# Editing a minibinder against a winged helix-turn-helix regulator

One leucine sits midway along a greasy helical stripe on this target, a bacterial winged helix-turn-helix transcriptional regulator. The starting design, a three-helix minibinder of 74 residues, crowded phenylalanines around it.

Target: MNAALDTTLSALADPTRRAILAHLARGEATVNQLTAPLPISQPAVSRHLKVLEGAGLITRRVDGAHRPCRLAPGALDELDGYLAMLRKGLERSYQRLDALLARMPAASATPSAPSIAAPPDRGGRGLTSPRTRNRTRNRPTRKAPP

Starting binder: SFDEFDEIFDRFEERLAEIPDPEIRESLRKSFESATDAFDDLLYGDGSSISSGELQEVVEDADAALEYYARKLQ

Folding the sequences together gives this model.
């Protein structure tokens, strides 16, 4: 039902191919130009370009000895619309979460530290960063068992 | 464009952790974990096994869980 969208998503499920498309969003480029900022070989870039071309996301033209690549006209329109829809849904969900938190009895908003005023009661509850550490950590979404 | 979703999910993770009721917090965390896992598989996985319908479904399921608890607290 969304076969074209799914083909595009599959082609973009690779960070190198996403970097290539970001480059081409700024203008056409040859294989050499696309390879220069990437940590992979030109044959590897060529394989990525074949995947993108097979998905209809780029086209090539002949310019003398060169074959510059460019984004196919309108190639990302359906994906962009899809991503915008998902983002708007998540933004709406975030607003619902905010509203939910505002309605909850605020036990954490009035931290009911045990009624000891003098001894600092931080022993059992160590301060934890509210997830600022996720910037350096990939989520363990890969299933361990091979 | 895809990197905006990382920031969105980071903000969700922070806000979900602020939920005081542990049953609600865990239920919503599981719903958003499904969405986070789907996006992580798309963004960082080796081959996409995730379809556009599945991405939409996990996002809609997470929103439905929020609406469920919003109605219960109303």
């Amino acid at each position: 039902m969304n076969a074209a969208l799914d083909t595009t998503l599959s082609a973009l499920a690779d960070p190198t191919r996403r970097a290539i498309l970001a480059h081409l969003a700024r203008g056409e480029a040859t294989v050499n130009q696309l390879t220069a900022p990437l940590p992979i070989s030109q044959p590897a870039v060529s394989r990525h370009l074949k995947v993108l071309e097979g998905a209809g996301l780029i086209t090539r033209r002949v310019d003398g000895a060169h074959r510059p690549c460019r984004l196919a006209p309108g190639a990302l329109d359906e994906l962009d619309g899809y991503l915008a829809m998902l983002r708007k849904g998540l933004e709406r969900s975030y607003q619902r979460l905010d509203a939910l938190l505002a309605r909850m009895p605020a036990a954490s908003a009035t931290p009911s530290a045990p009624s000891i005023a003098a001894p600092p009661d931080r022993g059992g509850r160590g301060l934890t960063s509210p997830r600022t550490r996720n910037r350096t950590r990939n989520r363990p979404t890969r299933k361990a068992p091979p | 464009s895809f990197d905006e979703f990382d920031e969105i999910f980071d903000r969700f993770e922070e806000r979900l952790a602020e939920i005081p009721d542990p049953e609600i917090r865990e239920s919503l965390r599981k719903s958003f974990e499904s969405a986070t896992d789907a996006f992580d598989d798309l963004l960082y996985g080796d081959g996409s096994s995730i379809s556009s319908g599945e991405l939409q479904e996990v996002v809609e399921d997470a929103d439905a869980a929020l609406e469920y608890y919003a109605r219960k607290l109303q």

That leucine is the target's Leu90. Each step edited the template, the best binder so far, and was compared with it. Edited residues are the binder's, and the partners they touch are the target's. Every structure, gain, loss and tie here was computed, not measured.

## I8V+Y69P

The binder's Ile8 rested on the target's Arg87 and Leu90, and Tyr69 on Leu100. The variant was predicted to perform worse than the template. Val8 reached only Leu90, and Pro69 merely grazed Leu100 and Met104. Lost packing and a proline disrupting helix 3 could both have contributed.

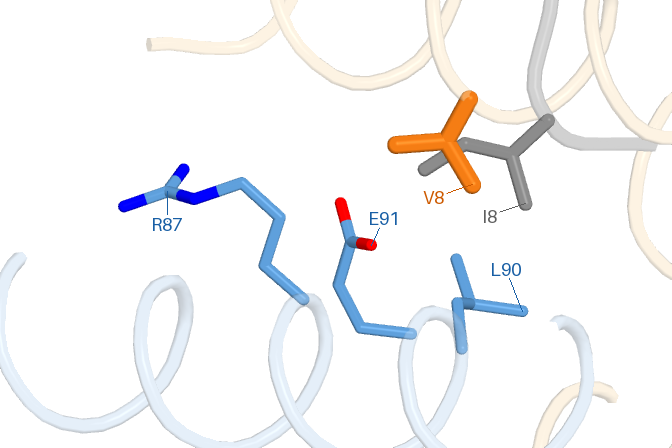
I8V beside target Arg87, Leu90 and Glu91, with the old side chain gray, the new one orange and the target's residues blue. Only one of the repeated predictions is pictured each time, with dashes for its possible hydrogen bonds; a bond that most other predictions lack is treated as absent in the text.

## T36A

Thr36, in helix 2, had no steady partner. With alanine there, predicted binding got better, and this became the template. Ala36 made no steady contact either, but the binder shifted and its Gly47 gained a backbone-to-backbone hydrogen bond with Ala13. Alanine favors helices, so the benefit may have been indirect.

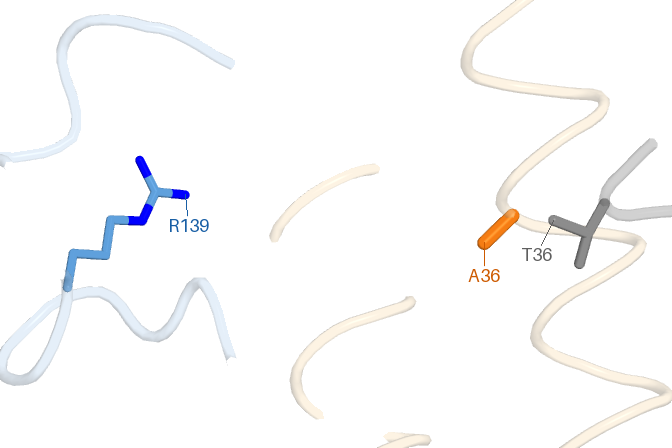
T36A, with target Arg139.

## R11V+P20I+R25N+F39M

Arg11 lay against Tyr94, Pro20 against Met104 and Ala107, and Phe39 against Leu86, while Arg25 had no steady contact. The modelled interaction lost a great deal of strength. No reliable pose emerged, leaving the cause unresolved.

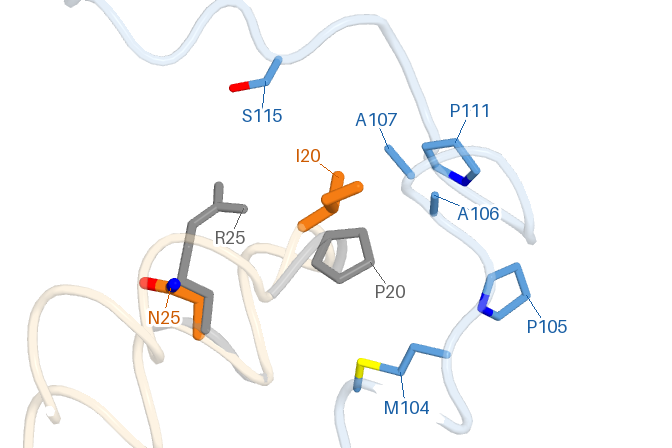
P20I and R25N laid onto the earlier pose, with target residues including Met104 and Ala107.

## F32Q

Phe32 only brushed Ser93. The computed verdict on glutamine was a probable impairment. Gln32 found no steady partner and the pose moved, so the ring may have been supporting the binder's own core.

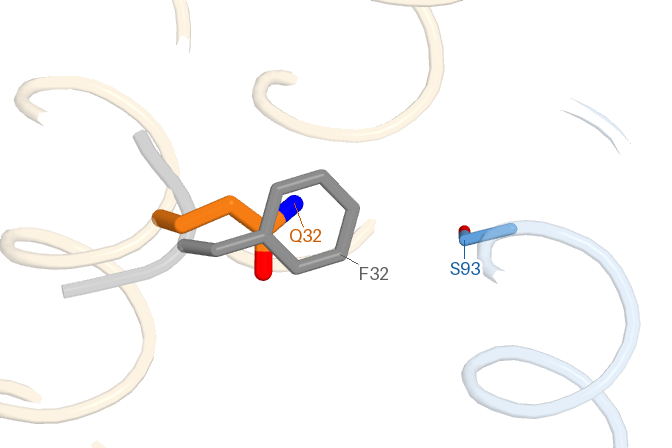
F32Q, with target Ser93.

## G47I

The loop residue Gly47 made the backbone hydrogen bond to Ala13. Predicted binding strength seemed lower than the template's. Ile47 lost the bond and hardly touched Ala13, perhaps because this loop needs glycine's backbone freedom.

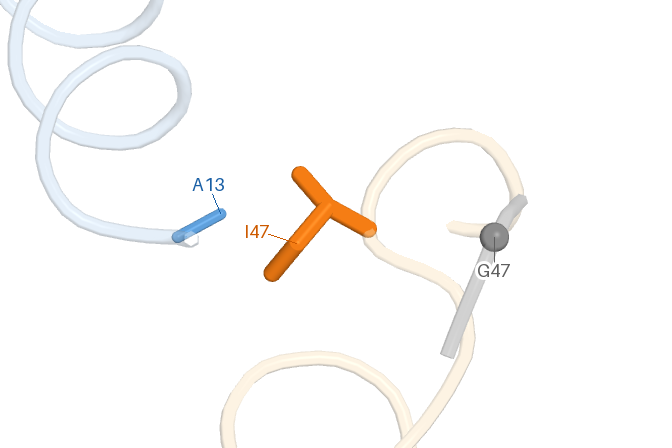
G47I near target Ala13, with the old binder laid onto the new pose.

## L43F+S51T+S52M+L66I

Leu43 made a backbone hydrogen bond to Arg18, Ser51 skimmed Asp6 and Leu9, and Leu66 lay on Ser93 and Leu97. Ser52 nestled against Leu5 and Tyr82, hydrogen bonding to Asp6 and Tyr82. The modelled complex appeared far less stable.

Phe43 lost its bond, Thr51 still skimmed the surface, and Ile66 added Arg96. Met52 reached Leu9 and Leu79 but gave up the serine's hydrogen bonds. A bulky side chain in that small site is a plausible, though not isolated, cause.

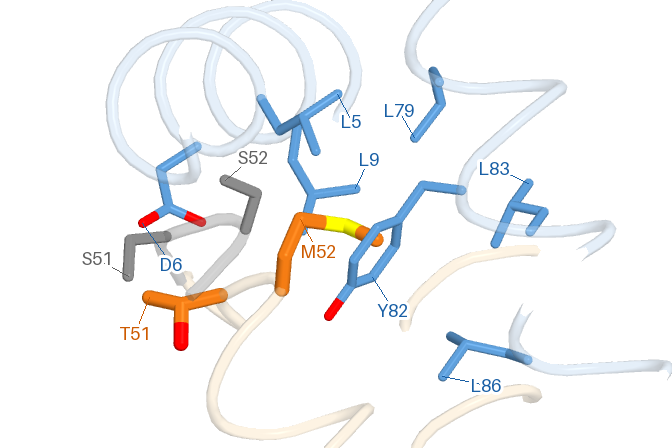
S52M and S51T, with target residues including Leu5, Asp6 and Tyr82.

## S27N+E33R+L43F+S51T

Ser27 had no steady partner, Glu33 grazed Arg131, Leu43 bonded to Arg18, and Ser51 skimmed Asp6 and Leu9. The variant was predicted to outperform the template and replaced it.

Phe43 kept the backbone bond this time, Thr51 behaved like the serine, and Asn27 and Arg33 made no steady contact. The contacts don't explain the gain, but L43F and S51T were evidently tolerable in this company.

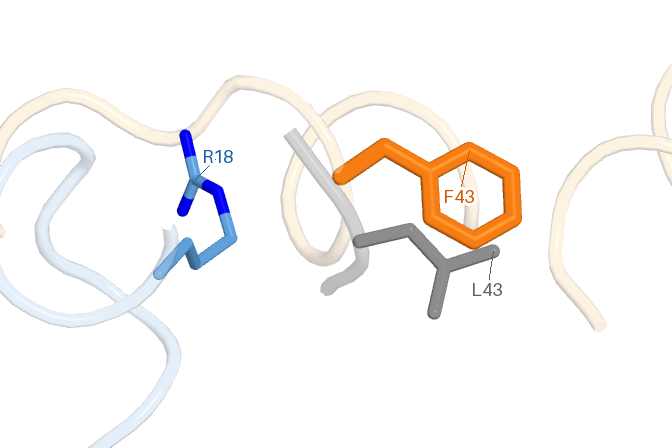
L43F near target Arg18, with the old binder laid onto the new pose.

## D6W+Y44E+L73F+Q74W

The binder's Asp6 formed a salt bridge with Arg139, and Leu73 sat on Leu100 and Met104. Tyr44 brushed Arg18, and Gln74 brushed Arg103. Predicted binding got much worse.

Phe73 kept the leucine's partners, and both it and Trp74 engaged Arg103, but Trp6 and Glu44 had no steady contacts. The loop's backbone bonds to Arg18 and Ala13 also vanished, and those losses may have outweighed the additions.

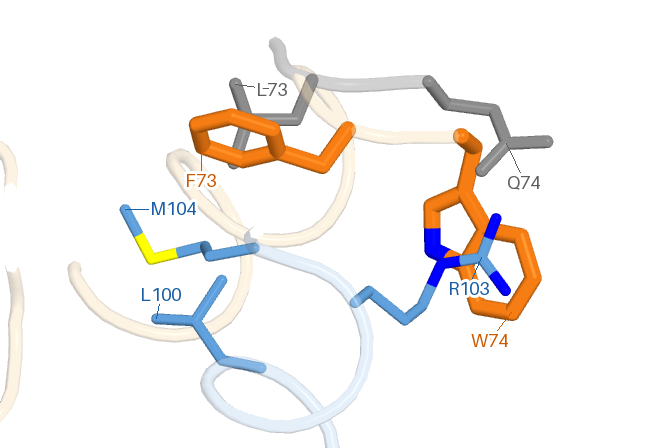
L73F and Q74W, with target Leu100, Arg103 and Met104.

## K30R

Lys30 had no steady partner. The modelled interaction kept roughly the template's strength, and the edit was not adopted. Arg30 found no partner either, as suits a like-for-like swap away from the interface.

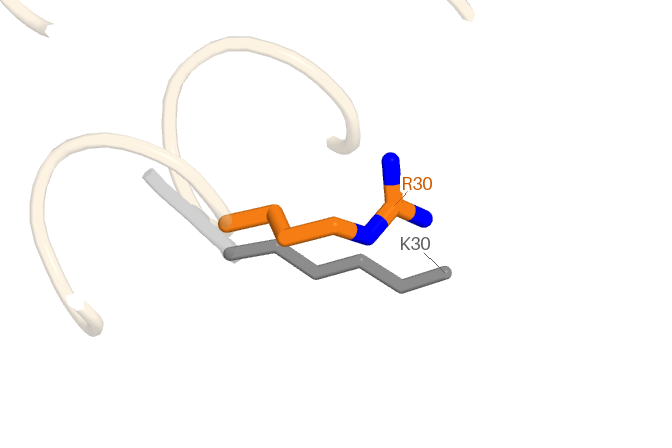
K30R, with no target residue close enough to draw.

## A38L+Q56L

Ala38 had no steady contact, and Gln56 only grazed Tyr82 and Leu86. The pair was a probable improvement in the calculation and became the template.

Leu56 settled on Leu86, while Leu38 made no steady contact. The binder's Ile8 traded Arg87 for Glu91, and Pro20 regained Ala107. Meeting a leucine with a leucine makes chemical sense, though neither edit was tested alone.

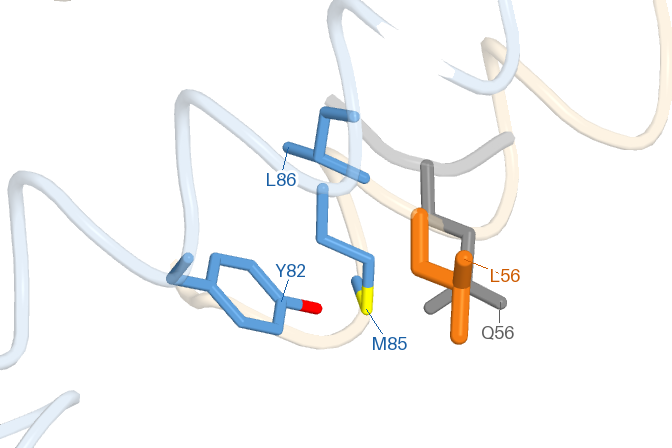
Q56L, with target Tyr82, Met85 and Leu86.

## F9L+R33E+G47D+V59M

Phe9 and Val59 both touched Leu90, Gly47 bonded to Ala13, and Arg33 had no steady partner. Predicted binding strength seemed far lower.

Leu9 of the binder still met Leu90, Met59 added Leu86, and Glu33 stayed unengaged. Asp47 lost the backbone bond, as isoleucine had, making it a suspect, although helix 1 also lost several contacts.

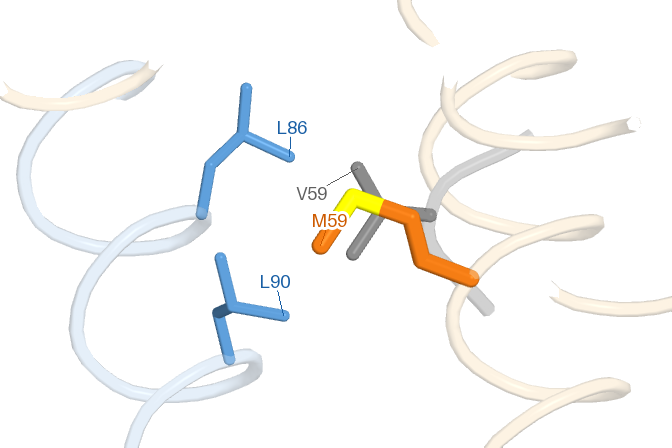
V59M, with target Leu86 and Leu90.

## S52N

Ser52 touched Leu5 and hydrogen bonded to Asp6 and Tyr82. With asparagine, the modelled complex appeared much less stable.

Asn52 kept those contacts and even bonded to the backbone of Asn2, but the binder shifted and its Gly47 let go of Ala13. Taken with the methionine variant, this suggests that size matters here and hydrogen bonding alone is not enough.

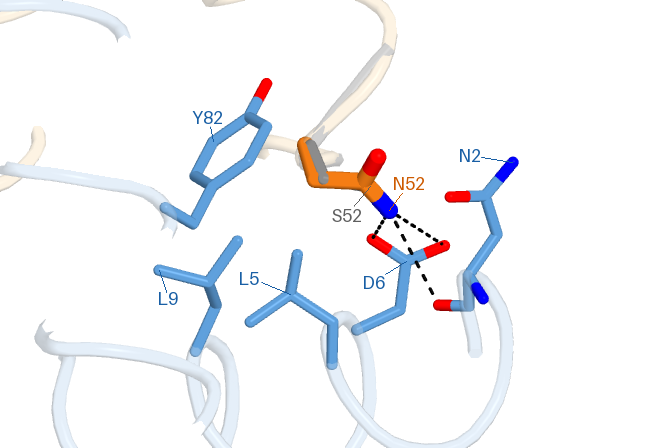
S52N near target Asn2, Leu5, Asp6 and Tyr82, with the old binder laid onto the new pose.

## K30R on the newer template

Lys30 still lacked a steady partner. The variant was predicted to perform on par with the template, which stayed. Arg30 now touched Asp121 while the binder's Pro20 lost Ala107, with no apparent net benefit.

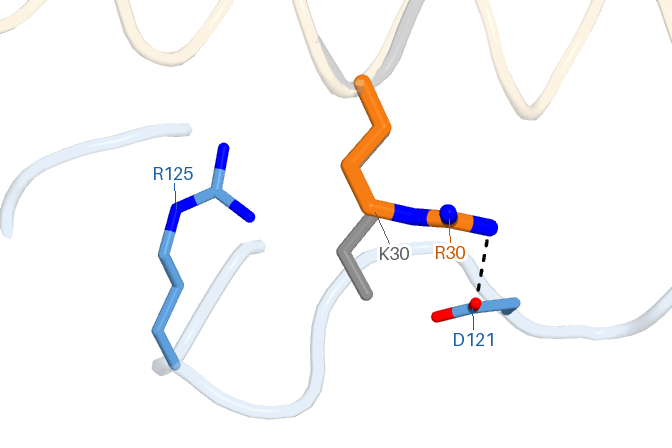
K30R near target Asp121 and Arg125, with the old binder laid onto the new pose.

## L66I

Leu66 lay on Ser93 and Leu97. Predicted binding stayed about where it was, so the template was kept. Ile66 held both partners and added Arg96, suggesting that either hydrophobic shape fits.

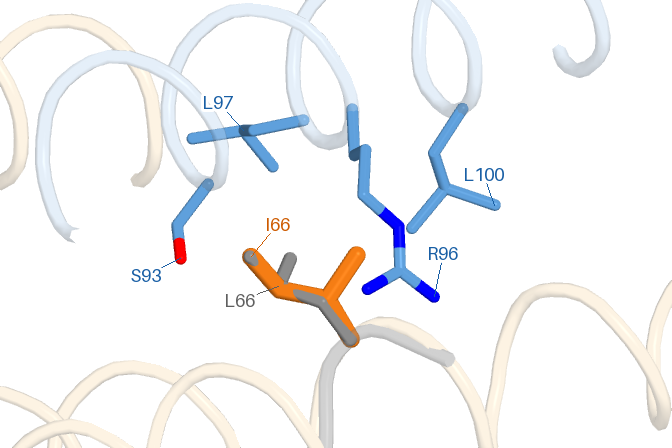
L66I near target Ser93, Arg96 and Leu97, with the old binder laid onto the new pose.

## R15K+L42F+S48D+L73I

Arg15 stretched over Tyr94, Leu97 and Leu101 and formed a salt bridge with Asp98. Leu42 touched Leu9, Ser48 brushed Ala13, and Leu73 met Leu100 and Met104. The modelled interaction lost strength.

Lys15, Phe42 and Ile73 kept their predecessors' partners, and Asp48 gained a salt bridge to Arg139. The pose moved, but the contacts don't account for the decline.

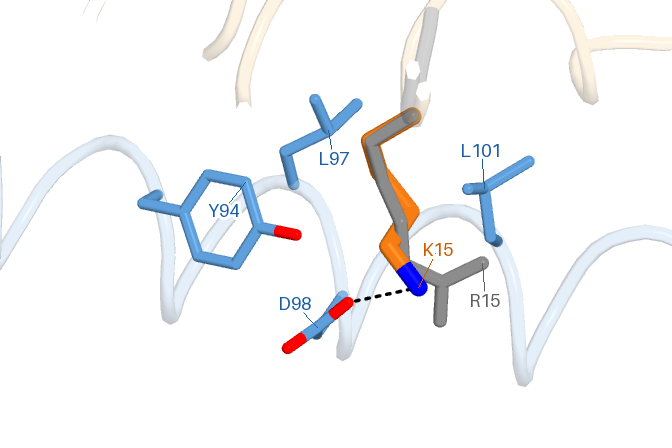
R15K near target Tyr94, Leu97, Asp98 and Leu101, with the old binder laid onto the new pose.

## E18Q+F43Y

Glu18 rested on Leu101, and Phe43 by now lay on Leu83. The prediction was a probable impairment.

Gln18 hardly reached Leu101. Tyr43 left Leu83 and made a backbone bond to Arg18, while the binder's Gly45 and Gly47 lost their bonds to Arg18 and Ala13. The added hydroxyl may have suited the greasy site poorly, but E18Q could share the blame.

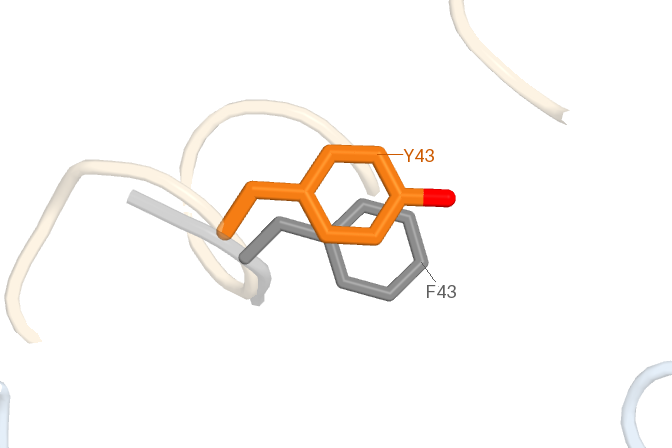
F43Y, with the old binder laid onto the new pose and no target residue close enough to draw.

## K30R+L66I

Lys30 had no steady contact, and Leu66 touched Ser93 and Leu97. Predicted binding strength seemed level with the template, which remained. Arg30 grazed Asp121 and Ile66 again added Arg96, so two neutral edits stayed neutral together.

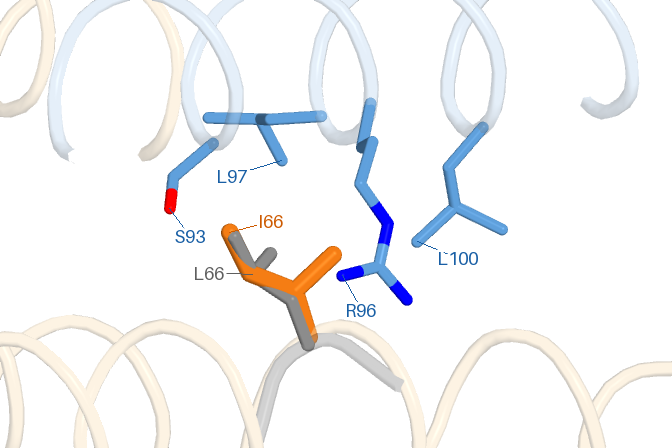
L66I near target Ser93, Arg96 and Leu97, with the old binder laid onto the new pose.

## F12W+R71S

Phe12 fitted among Leu90, Ser93, Tyr94 and Leu97, while Arg71 had no steady partner. The modelled complex appeared less stable.

Trp12 hydrogen bonded to the backbone of Leu90 but packed only against Tyr94. Ser71 made no steady contact, and the binder's Ala70 lost its backbone bond to Arg103. The larger ring probably fitted poorly, though it was not tested alone.

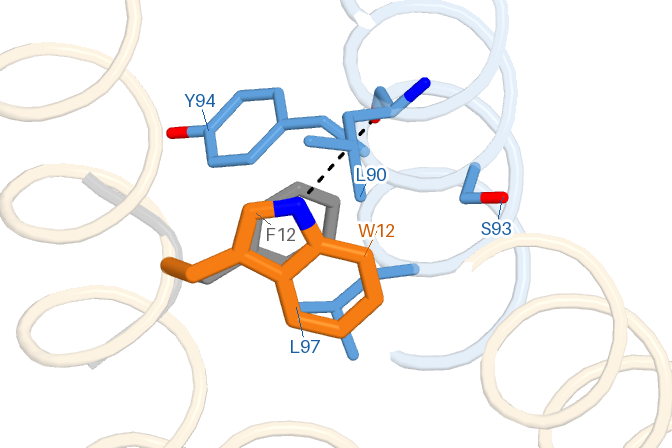
F12W near target Leu90, Ser93, Tyr94 and Leu97, with the old binder laid onto the new pose.

## The resulting design

The best design carried S27N+E33R+T36A+A38L+L43F+S51T+Q56L. It was predicted to bind far better than the start, with a confidently modelled interface.

Final binder: SFDEFDEIFDRFEERLAEIPDPEIRENLRKSFRSAADLFDDLFYGDGSSITSGELLEVVEDADAALEYYARKLQ

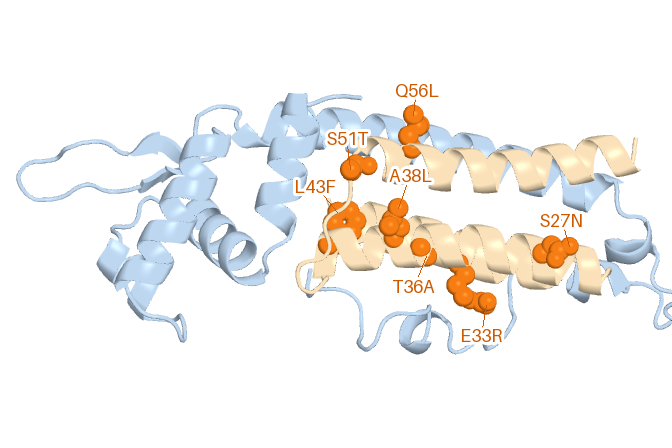
The whole final complex, with the target pale blue, the binder pale orange and side chains that differ from the start as orange spheres.

## What this target wants

The predictions favor hydrophobic cover along the target's stripe from Leu83 to Met104. The binder's Phe5, Ile8, Phe9, Phe12 and Val59 surrounded Leu90, Phe39 and Leu56 met Leu86, and Phe43 met Leu83. Further along, leucine or isoleucine at binder position 66 suited Leu97, while Ile19, Pro20 and Leu73 covered Met104.

Complementary charges lined the edges. The binder's Arg11 and Arg15 paired with Glu91 and Asp98, and its Asp63 and Glu67 with Arg96.

Near the target's N-terminus, the predictions favor small binder residues: serine at 52 against Asp6 and Tyr82, and glycine at 47 for the backbone bond to Ala13. They argue against enlarging either or putting glutamine in place of Phe32 and, less firmly, against proline in helix 3, tryptophan at 12 or tyrosine at 43. Extra contacts often brought no predicted gain, especially when the loop lost its hold on Ala13.